Eighteen is a count to avoid in the title, so here it is plainly:

An antibody Fv against a Duganella killer protein, step by step

The starting design is an antibody Fv that sits against the plasmid maintenance system killer protein from Duganella, or possibly a single domain of it. Every structure and outcome here comes from computation, not experiment.

Target sequence: MSFQAKEIRHKGLQRFWNSAGKDTSGISASKAKVTRAILVHLHTARSLDDLRGGLGVSKNFKQLSGHACRYSIEVNANWRITFDCADPHSGELTNIDLEDLHRRGGAKRH

Starting design: VH: DVQLKQSGPGLVQPSQSLSITCTVSGFSSTSYGVHWVRQSPGKGLEWLGVIRDDGSTNYNAAFISRLTISKDNSKSQVFFKMNSLQANDTGIYYCGRQFALDFIDYWGQGTSVTVSS VL: DIQMTQTTSSLSASLGDRVTISCRASQDILGVLNWYQQKPDGTVKLLIYYAKLLASGVPSRFSGSGSGTDYSLTISNLEQEDIATYFCQQDFSDSSTFGGGTKLEIK

Co-folded model of the target and the binder:
Amino acid sequence: MSFQAKEIRHKGLQRFWNSAGKDTSGISASKAKVTRAILVHLHTARSLDDLRGGLGVSKNFKQLSGHACRYSIEVNANWRITFDCADPHSGELTNIDLEDLHRRGGAKRH
Amino acid sequence: DVQLKQSGPGLVQPSQSLSITCTVSGFSSTSYGVHWVRQSPGKGLEWLGVIRDDGSTNYNAAFISRLTISKDNSKSQVFFKMNSLQANDTGIYYCGRQFALDFIDYWGQGTSVTVSS
Amino acid sequence: DIQMTQTTSSLSASLGDRVTISCRASQDILGVLNWYQQKPDGTVKLLIYYAKLLASGVPSRFSGSGSGTDYSLTISNLEQEDIATYFCQQDFSDSSTFGGGTKLEIK
Repeated sequence: MSFQAKEIRHKGLQRFWNSAGKDTSGISASKAKVTRAILVHLHTARSLDDLRGGLGVSKNFKQLSGHACRYSIEVNANWRITFDCADPHSGELTNIDLEDLHRRGGAKRH
Repeated sequence: DVQLKQSGPGLVQPSQSLSITCTVSGFSSTSYGVHWVRQSPGKGLEWLGVIRDDGSTNYNAAFISRLTISKDNSKSQVFFKMNSLQANDTGIYYCGRQFALDFIDYWGQGTSVTVSS
Repeated sequence: DIQMTQTTSSLSASLGDRVTISCRASQDILGVLNWYQQKPDGTVKLLIYYAKLLASGVPSRFSGSGSGTDYSLTISNLEQEDIATYFCQQDFSDSSTFGGGTKLEIK
């Protein structure tokens, strides 16, 4: 698995990745080590199964409901990293984003 | 070529201070942090602290009351000072370049420190 | 603090052997695990970072694996220059900690 930095849609997360973790201005500085660890796993895992094994259960790696190829990994109680993966056994990850878990992704109606 | 060269005394009397200078070359101390680690017979390797590229520091809580890390970027030097040394502070003290957030990629040669009465 | 444990303190092997050195963390460290080589003269270098990424200039006979709490360093085709003590280190928490080391000797 791999990704190009341009596939990181969140600009603060992209700066964080491009600076090798030095520029935390657009992310939570207190979660910088967890955030970088997740990105390195996304960049180096051999498959989605390998990614799941490397992250452990505490990061709640899952496929998003209603999406064929989109997944999420929790950074903390408030934030998650999301990405597209069309080929779970290899291939390039795309549309990497940092999302607020409390944000309505198309309206929470309940 | 990346190098970290250490200087300082090898023998220190009890209750005295230890000072080590880590002189860096092949990289800028304004672009990389520098960690300090020691190795002792009783406790193995212990992380002591870091001075970051911006001059901010973080210390191991067990050492914070007696440890100061500082630097002079114009001389490419990082300074380690630890007060009130005792026999269990005997060991080898290393400086190392922080690569990104997470690890030390280049190490100094080490400074052997003996605290004897 | 996160405790790092290398249960094997000393290991003897023959030239050309494949050896594996184990390291366990007291809690999940998300693969933020480094391996260092300390030569008998005290010089230290980075071998592996993020559990499995090979550092620049390190021979490909070194490899790292593991996740969660259990990690290992593998040396294939053991060579004379591989006589050293090998340390794991977690840098996941704000206060980094090291394993106790595994001394590798050639018999």

Numbering runs sequentially along each chain. Binder residues are marked VH or VL, and the rest belong to the target.

VL covers a largely helical surface. VL F92 rests on V34, VL D91 forms a salt bridge and a backbone hydrogen bond with K33, and VL L30 meets H41 and K59. In CDR-L2, VL Y50 lies against R36 and V40, VL L53 against T44, and VL K52 pairs with D50, while framework residue VL S67 reaches G53 and G54. On the other chain, VH S31 contacts K22, VH A100 touches A20, and VH L101 leans on G21, K33 and R36. Each step is compared with the incumbent, the best design up to that point.

1. VL F92W enlarges the CDR-L3 ring that rests on V34. The variant scores below the incumbent. The tryptophan reaches K33 as well as V34, but VH L101 loses R36, so the extra bulk may disturb neighbouring packing.

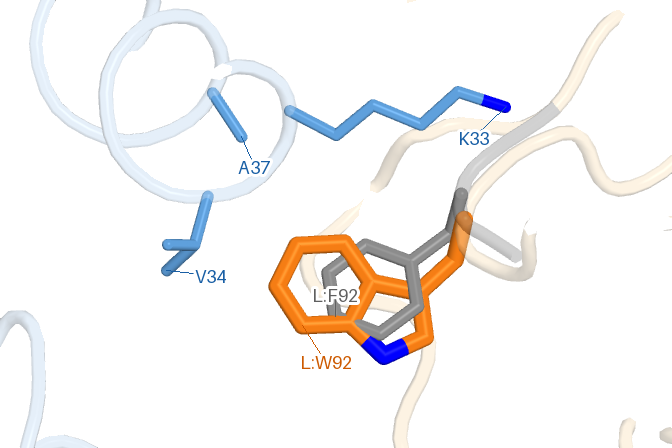
VL F92W beside target K33, V34 and A37, with the old side chain in gray, the new one in orange and target residues in blue. Each close-up shows one of several predicted models, with close polar atoms joined by dashes; some don't hold up in repeat predictions, and the text doesn't count them.

2. VH D53E, VL L30F, VL Y50R and VL F92W come together. The old residues respectively graze K22, meet H41 and K59, engage R36 and V40, and rest on V34. This design scores far below the incumbent, with no reliable placement on the target. An arginine facing R36 could be repelled, but no single substitution can be blamed.

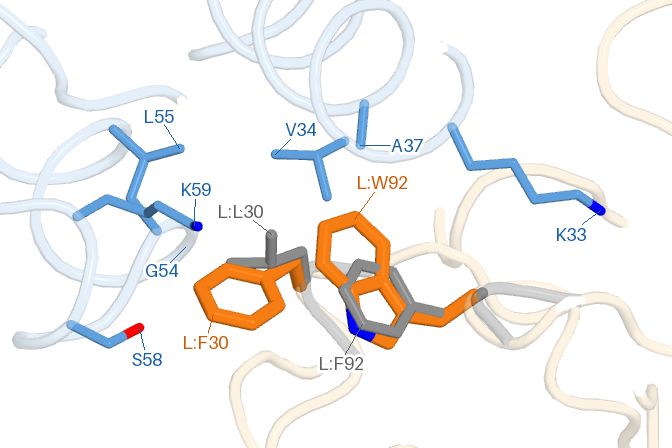
VL F92W and VL L30F, laid onto the earlier pose, near target K33, V34, A37, L55 and K59.

3. VH Y32L replaces a CDR-H1 tyrosine that only brushes K22. It scores about level with the incumbent, which stays. The leucine makes no lasting target contact, and VH L101 slips off K33. The ring apparently contributes little.

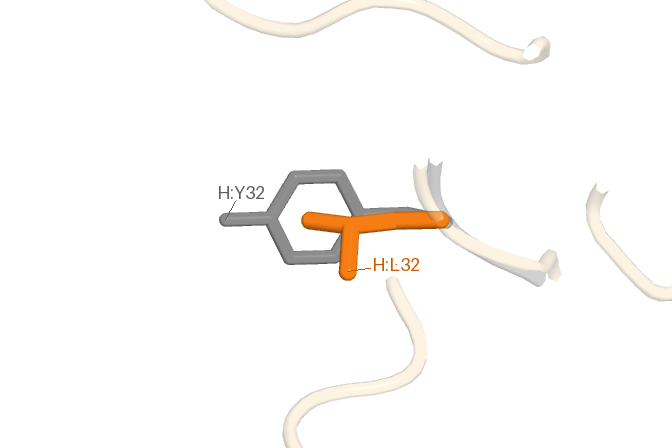
VH Y32L, with the old binder laid onto the new pose and no target residue close enough to draw.

4. VL K52L puts a hydrophobic side chain in place of the lysine paired with D50. The result falls below the incumbent. Leucine only skims D50 and G54, the pose shifts, VH L101 leaves K33, and VL Y50 loses its hydrogen bond to R36. The lost charge pair probably helped to position the Fv.

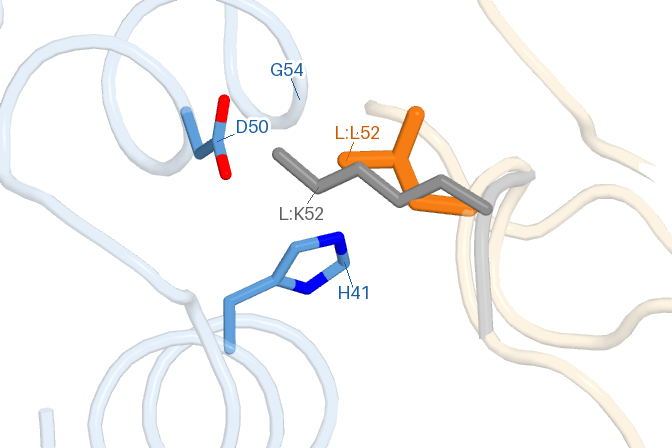
VL K52L near target H41, D50 and G54, with the old binder laid onto the new pose.

5. VH G33N adds a side chain at a CDR-H1 position with no regular target contact. It scores above the incumbent and takes its place. The asparagine makes no lasting contact either, while VL Y50 gains packing on A37 and gives up its hydrogen bond to R36. The effect may be indirect, through loop shape, but the contacts do not explain it.

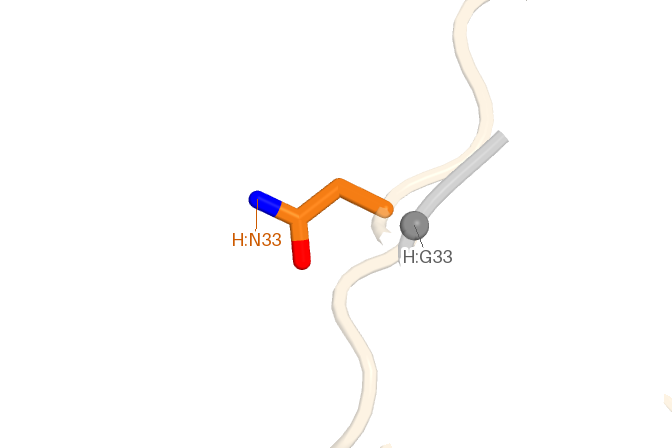
VH G33N, with no target residue close enough to draw.

6. VL Y50E swaps the ring now lying on A37 and V40 for an acid. The score lands far below the incumbent's, and no dependable pose emerges. Although R36 is nearby, this patch is nonpolar, and covering it with a carboxylate is likely to be costly.

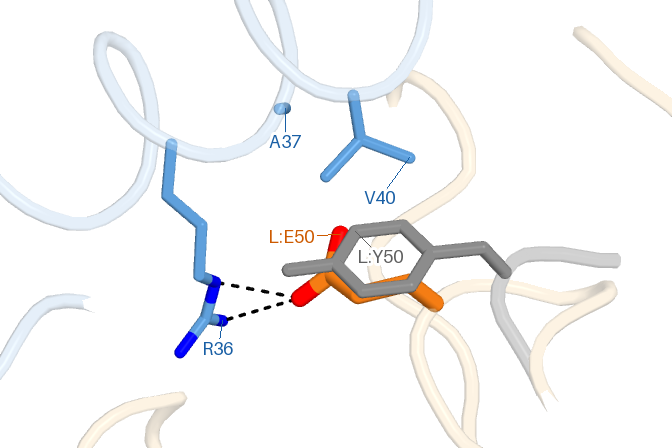
VL Y50E beside target R36, A37 and V40.

7. This step combines VH S31T, VL V32L, VL Y50K and VL K52R. The serine has a backbone hydrogen bond to K22, the valine grazes A37, the tyrosine covers A37 and V40, and the lysine at this stage only brushes T44 and D50. Together they score far below the incumbent, leaving the pose uncertain. A charge replacing the tyrosine is again a suspect, though its effect cannot be separated from the others.

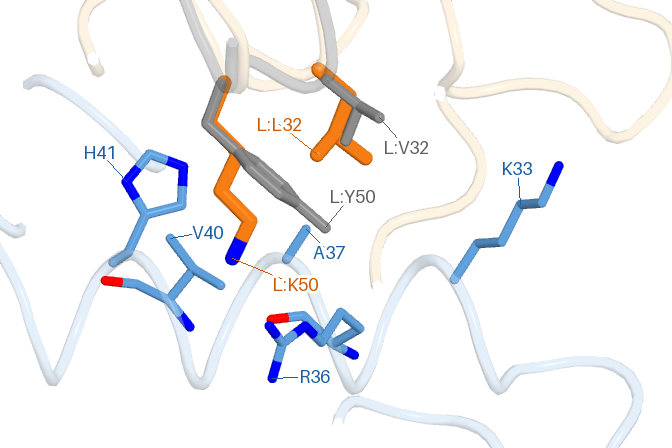
VL Y50K and VL V32L, laid onto the earlier pose, near target K33, R36, A37, V40 and H41.

8. VH A100D brings an acid to the CDR-H3 position that sits against A20 and K22. The score is essentially unchanged, and the incumbent holds. The aspartate just reaches R36, VH S31 loses its bond to K22, and VH L101 comes away from F16 and A32. That these losses cost so little suggests the VH contacts have room to rearrange.

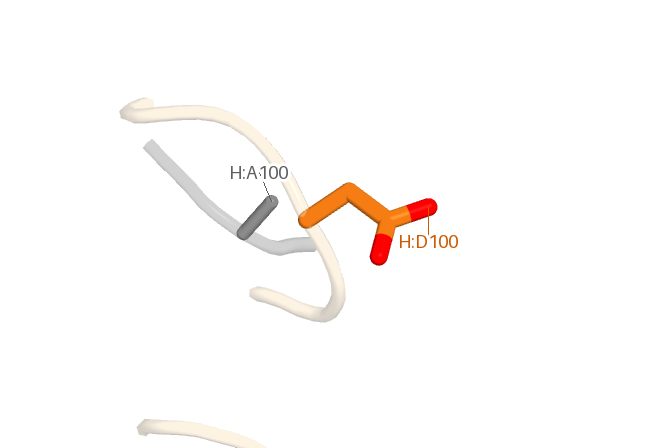
VH A100D, with the old binder laid onto the new pose and no target residue close enough to draw.

9. VL L30H, VL Y50F, VL L53R and VL D91S touch all three VL loops. In that order, the old residues contact H41, L55 and K59; A37 and V40; T44; and K33. The combination scores far below the incumbent and cannot be placed with confidence. Losing two leucines and a salt bridge at once could account for this, so it says little about the mild tyrosine-to-phenylalanine change.

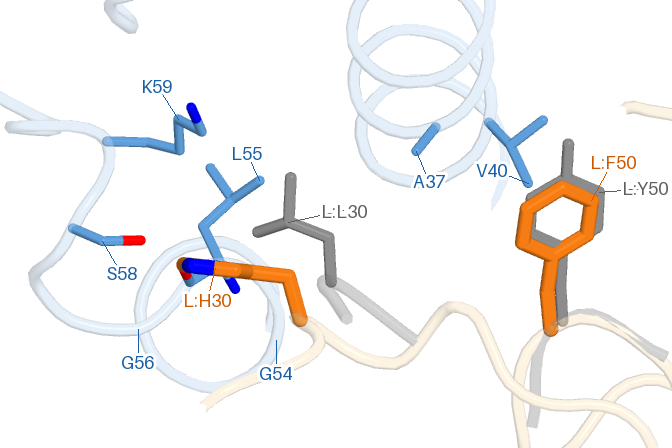
VL L30H and VL Y50F, laid onto the earlier pose, near target A37, V40, L55 and K59.

10. VH Y32E and VH D53E alter two residues that graze K22. With them come VL L30N, at the leucine meeting H41, L55 and K59, and VL Y50V, at the ring over A37 and V40. Far below the incumbent is where this variant scores, with no trustworthy pose. Reduced hydrophobic cover from VL is a plausible cause, although the added VH charge may also matter.

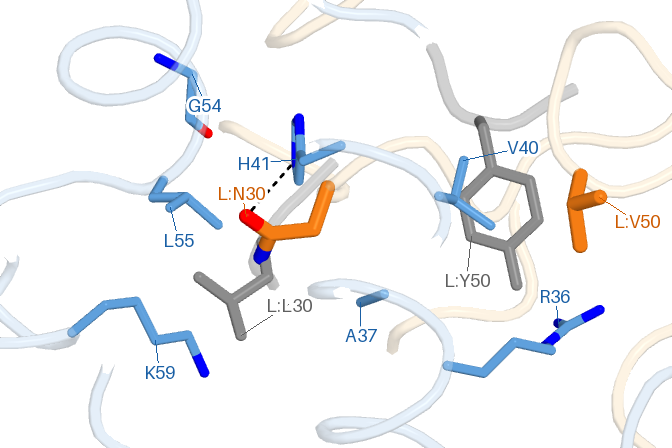
VL L30N and VL Y50V near target R36, A37, V40, H41, L55 and K59.

11. The substitutions are VH T30S, VH A100V, VH L101I and VL V32Y. The threonine has no regular contact, the alanine touches A20 and K22, and the VL valine grazes A37. The leucine lies against F16, G21 and A32 and shares a backbone hydrogen bond with A20. The design scores far below the incumbent, and its placement is unresolved. A bulky tyrosine near A37 or adjacent beta-branched residues in CDR-H3 might fit poorly, but neither is tested alone.

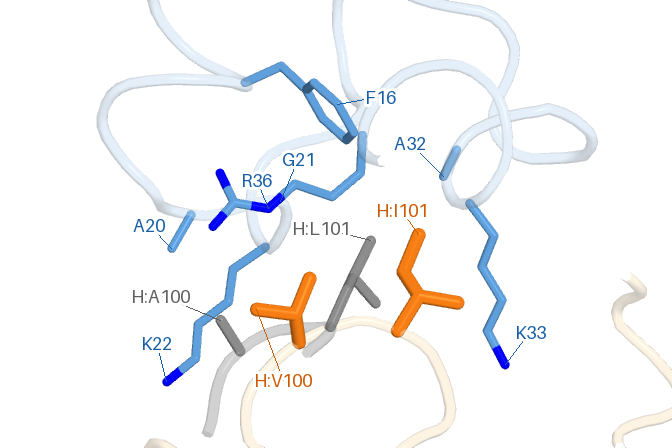
VH L101I and VH A100V, laid onto the earlier pose, near target F16, A20, G21, K22, A32 and R36.

12. VL F92Y adds a hydroxyl to the ring on V34. The variant scores far below the incumbent and has no convincing pose. The site may lack room for the hydroxyl or a partner to hydrogen-bond with it, though the contacts cannot settle this.

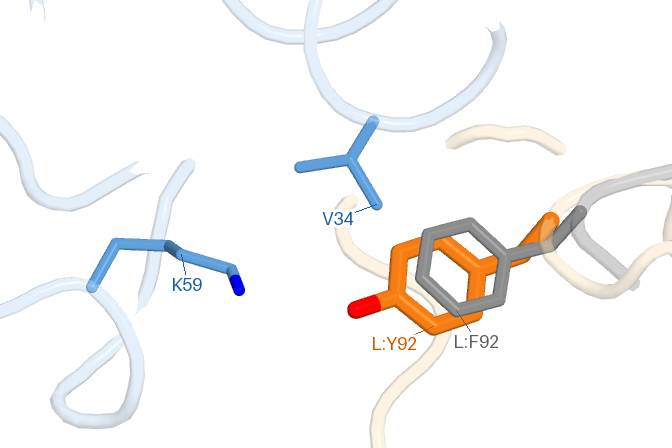
VL F92Y, laid onto the earlier pose, near target V34 and K59.

13. VH S31N changes the CDR-H1 serine with the backbone hydrogen bond to K22. Scoring above the incumbent, it is carried forward alongside VH G33N. The asparagine only brushes K22, while VH F99 gains contact with A20. A small resettling of the VH loops may be worth more than the old bond.

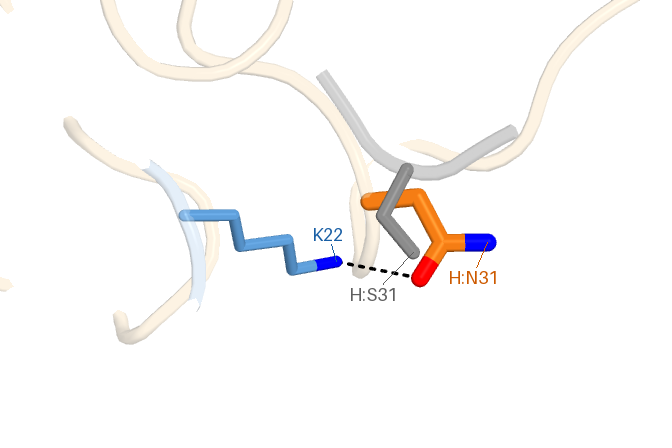
VH S31N beside target K22.

14. VL K52R keeps the positive charge at a position that is once again paired with D50. It comes in below the incumbent. Arginine retains the salt bridge but sits close to the like-charged R46, and VH L101 loses both its backbone bond to A20 and its packing on R36. In this setting, the larger side chain seems to fit the pose less well.

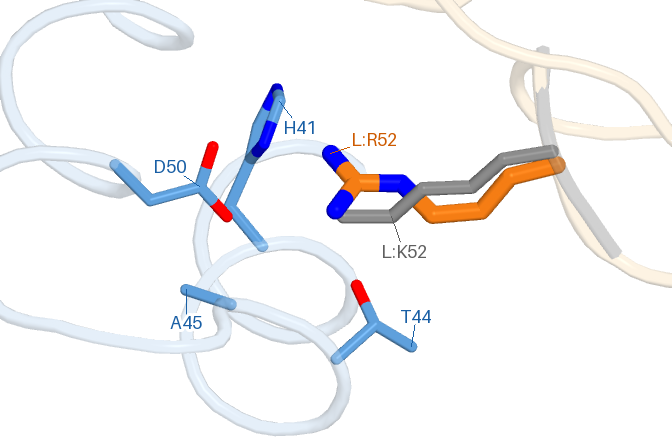
VL K52R near target H41, T44, A45 and D50.

15. VH V34A, VH A100V, VL G31S and VL K52R arrive together. The valine has no regular target contact, the alanine touches A20 and K22, the glycine grazes H41, and the lysine pairs with D50. The set scores above the incumbent, and all four substitutions are kept. The pose shifts: VH V100 makes a backbone hydrogen bond to R36, VL S31 touches G54 and bonds to its backbone, and VL R52 both lies against and pairs with D50, still near R46. VH A34 remains out of contact. Elsewhere, VH D54 pairs with K22, VH L101 trades F16 and A20 for T44, VH F99 leaves A20, and VL V32 settles on A37. No substitution can take sole credit, but the contrast with step 14 suggests that the arginine's value depends on its company.

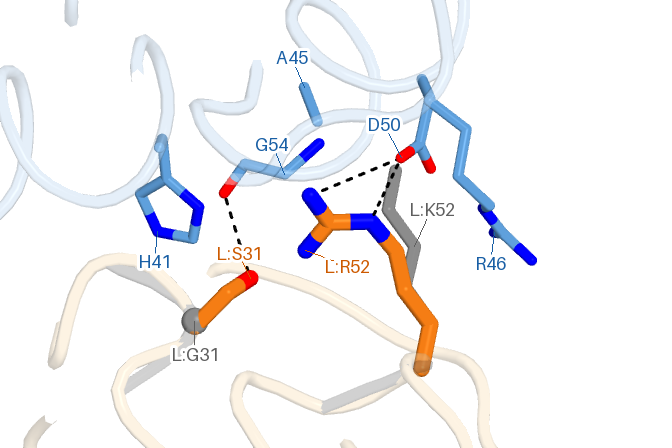
VL K52R and VL G31S near target H41, R46, D50 and G54, with the old binder laid onto the new pose.

16. VH D53T removes a CDR-H2 acid that now forms a salt bridge with K22. The two designs score about the same, so the incumbent remains. Threonine makes no lasting contact, and the neighbouring VH D54 may be partner enough for K22.

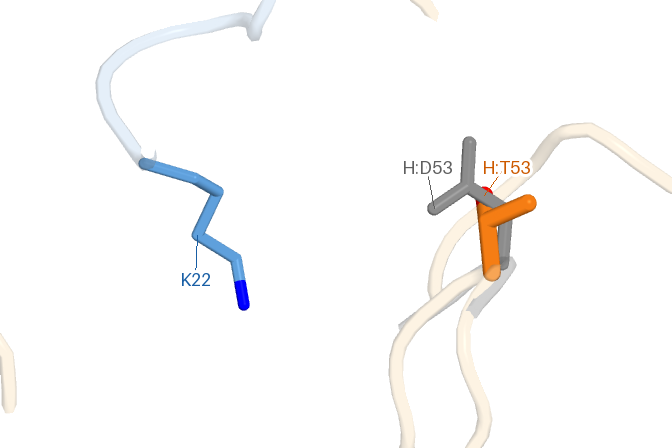
VH D53T beside target K22.

17. VL L30S, VL Y50M, VL L53E and VL F92Q replace residues spread across the helical face. The first contacts V34, A37, H41 and K59, the second V40, H41 and T44, the third T44 and R46, and the fourth K33, V34 and A37. The score drops far below the incumbent's, with no credible pose. Stripping so much nonpolar surface is the likely cause, though the individual shares are unknown.

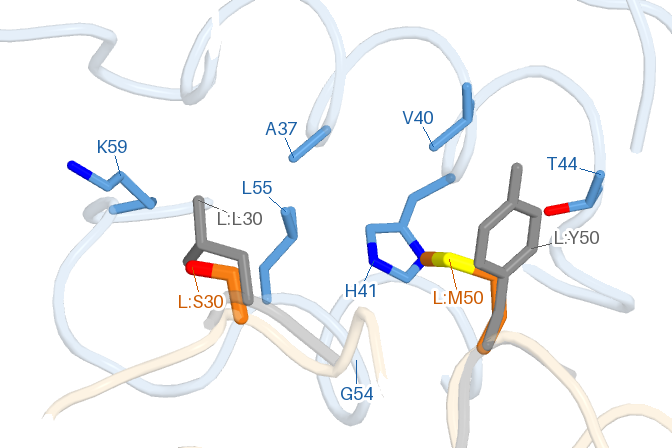
VL L30S and VL Y50M, laid onto the earlier pose, near target A37, V40, H41, T44 and K59.

18. VL F92N puts a small amide in place of the ring spanning K33, V34 and A37. It scores far below the incumbent. Asparagine keeps only the K33 contact, apparently being too short and polar to cover the other two. Taken with the tryptophan and tyrosine results, this suggests that both size and nonpolar character matter here.

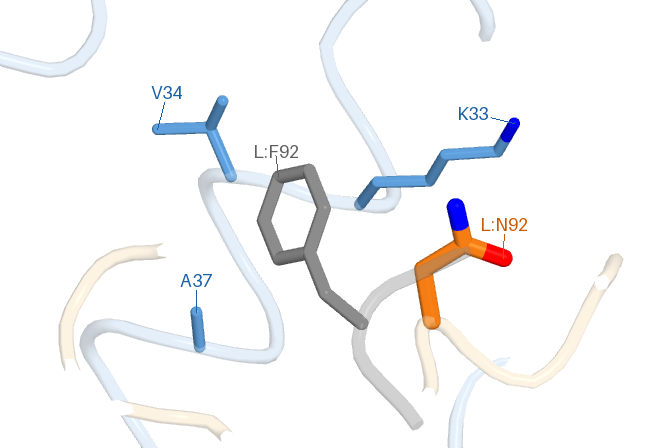
VL F92N beside target K33, V34 and A37.

The best design overall comes from step 15. It carries VH S31N, VH G33N, VH V34A, VH A100V, VL G31S and VL K52R, scores far above the start, and has a confidently predicted interface.

Final design: VH: DVQLKQSGPGLVQPSQSLSITCTVSGFSSTNYNAHWVRQSPGKGLEWLGVIRDDGSTNYNAAFISRLTISKDNSKSQVFFKMNSLQANDTGIYYCGRQFVLDFIDYWGQGTSVTVSS VL: DIQMTQTTSSLSASLGDRVTISCRASQDILSVLNWYQQKPDGTVKLLIYYARLLASGVPSRFSGSGSGTDYSLTISNLEQEDIATYFCQQDFSDSSTFGGGTKLEIK

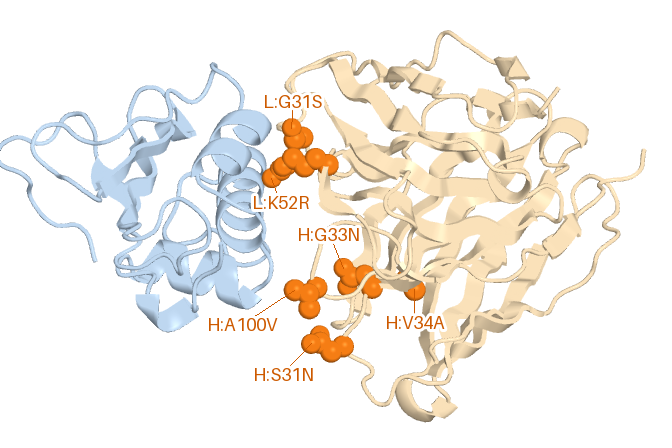
The whole final complex, with the target in pale blue, the binder in pale orange and side chains that differ from the start as orange spheres.

What the predictions favor against this target is, above all, well-fitted nonpolar cover over the helical surface from K33 to T44. VL F92, over K33, V34 and A37, does better as phenylalanine than as any replacement tried. VL Y50 spans V40, H41 and T44, and every variant that changes it fares far worse, although only glutamate is tried alone. VL L30 and VL L53 complete the cover, with the evidence for leucine limited to their contacts and to combined substitutions.

Around that surface, the predictions favor complementary polar groups. D50 suits a positive side chain at VL position 52, with lysine or arginine preferred according to context. In the final model, VL S31 bonds to G54, VL D28 to S58, and R36 is met by VH D102 and the backbone of VH V100. K22 faces two acids, of which VH D53 appears dispensable. Asparagines at VH positions 31 and 33 each help, probably indirectly.

The changes to avoid are an acid on the A37 and V40 patch, a larger or more polar residue at VL position 92, a hydrophobic residue opposite D50, and replacing several of the VL packing residues at once.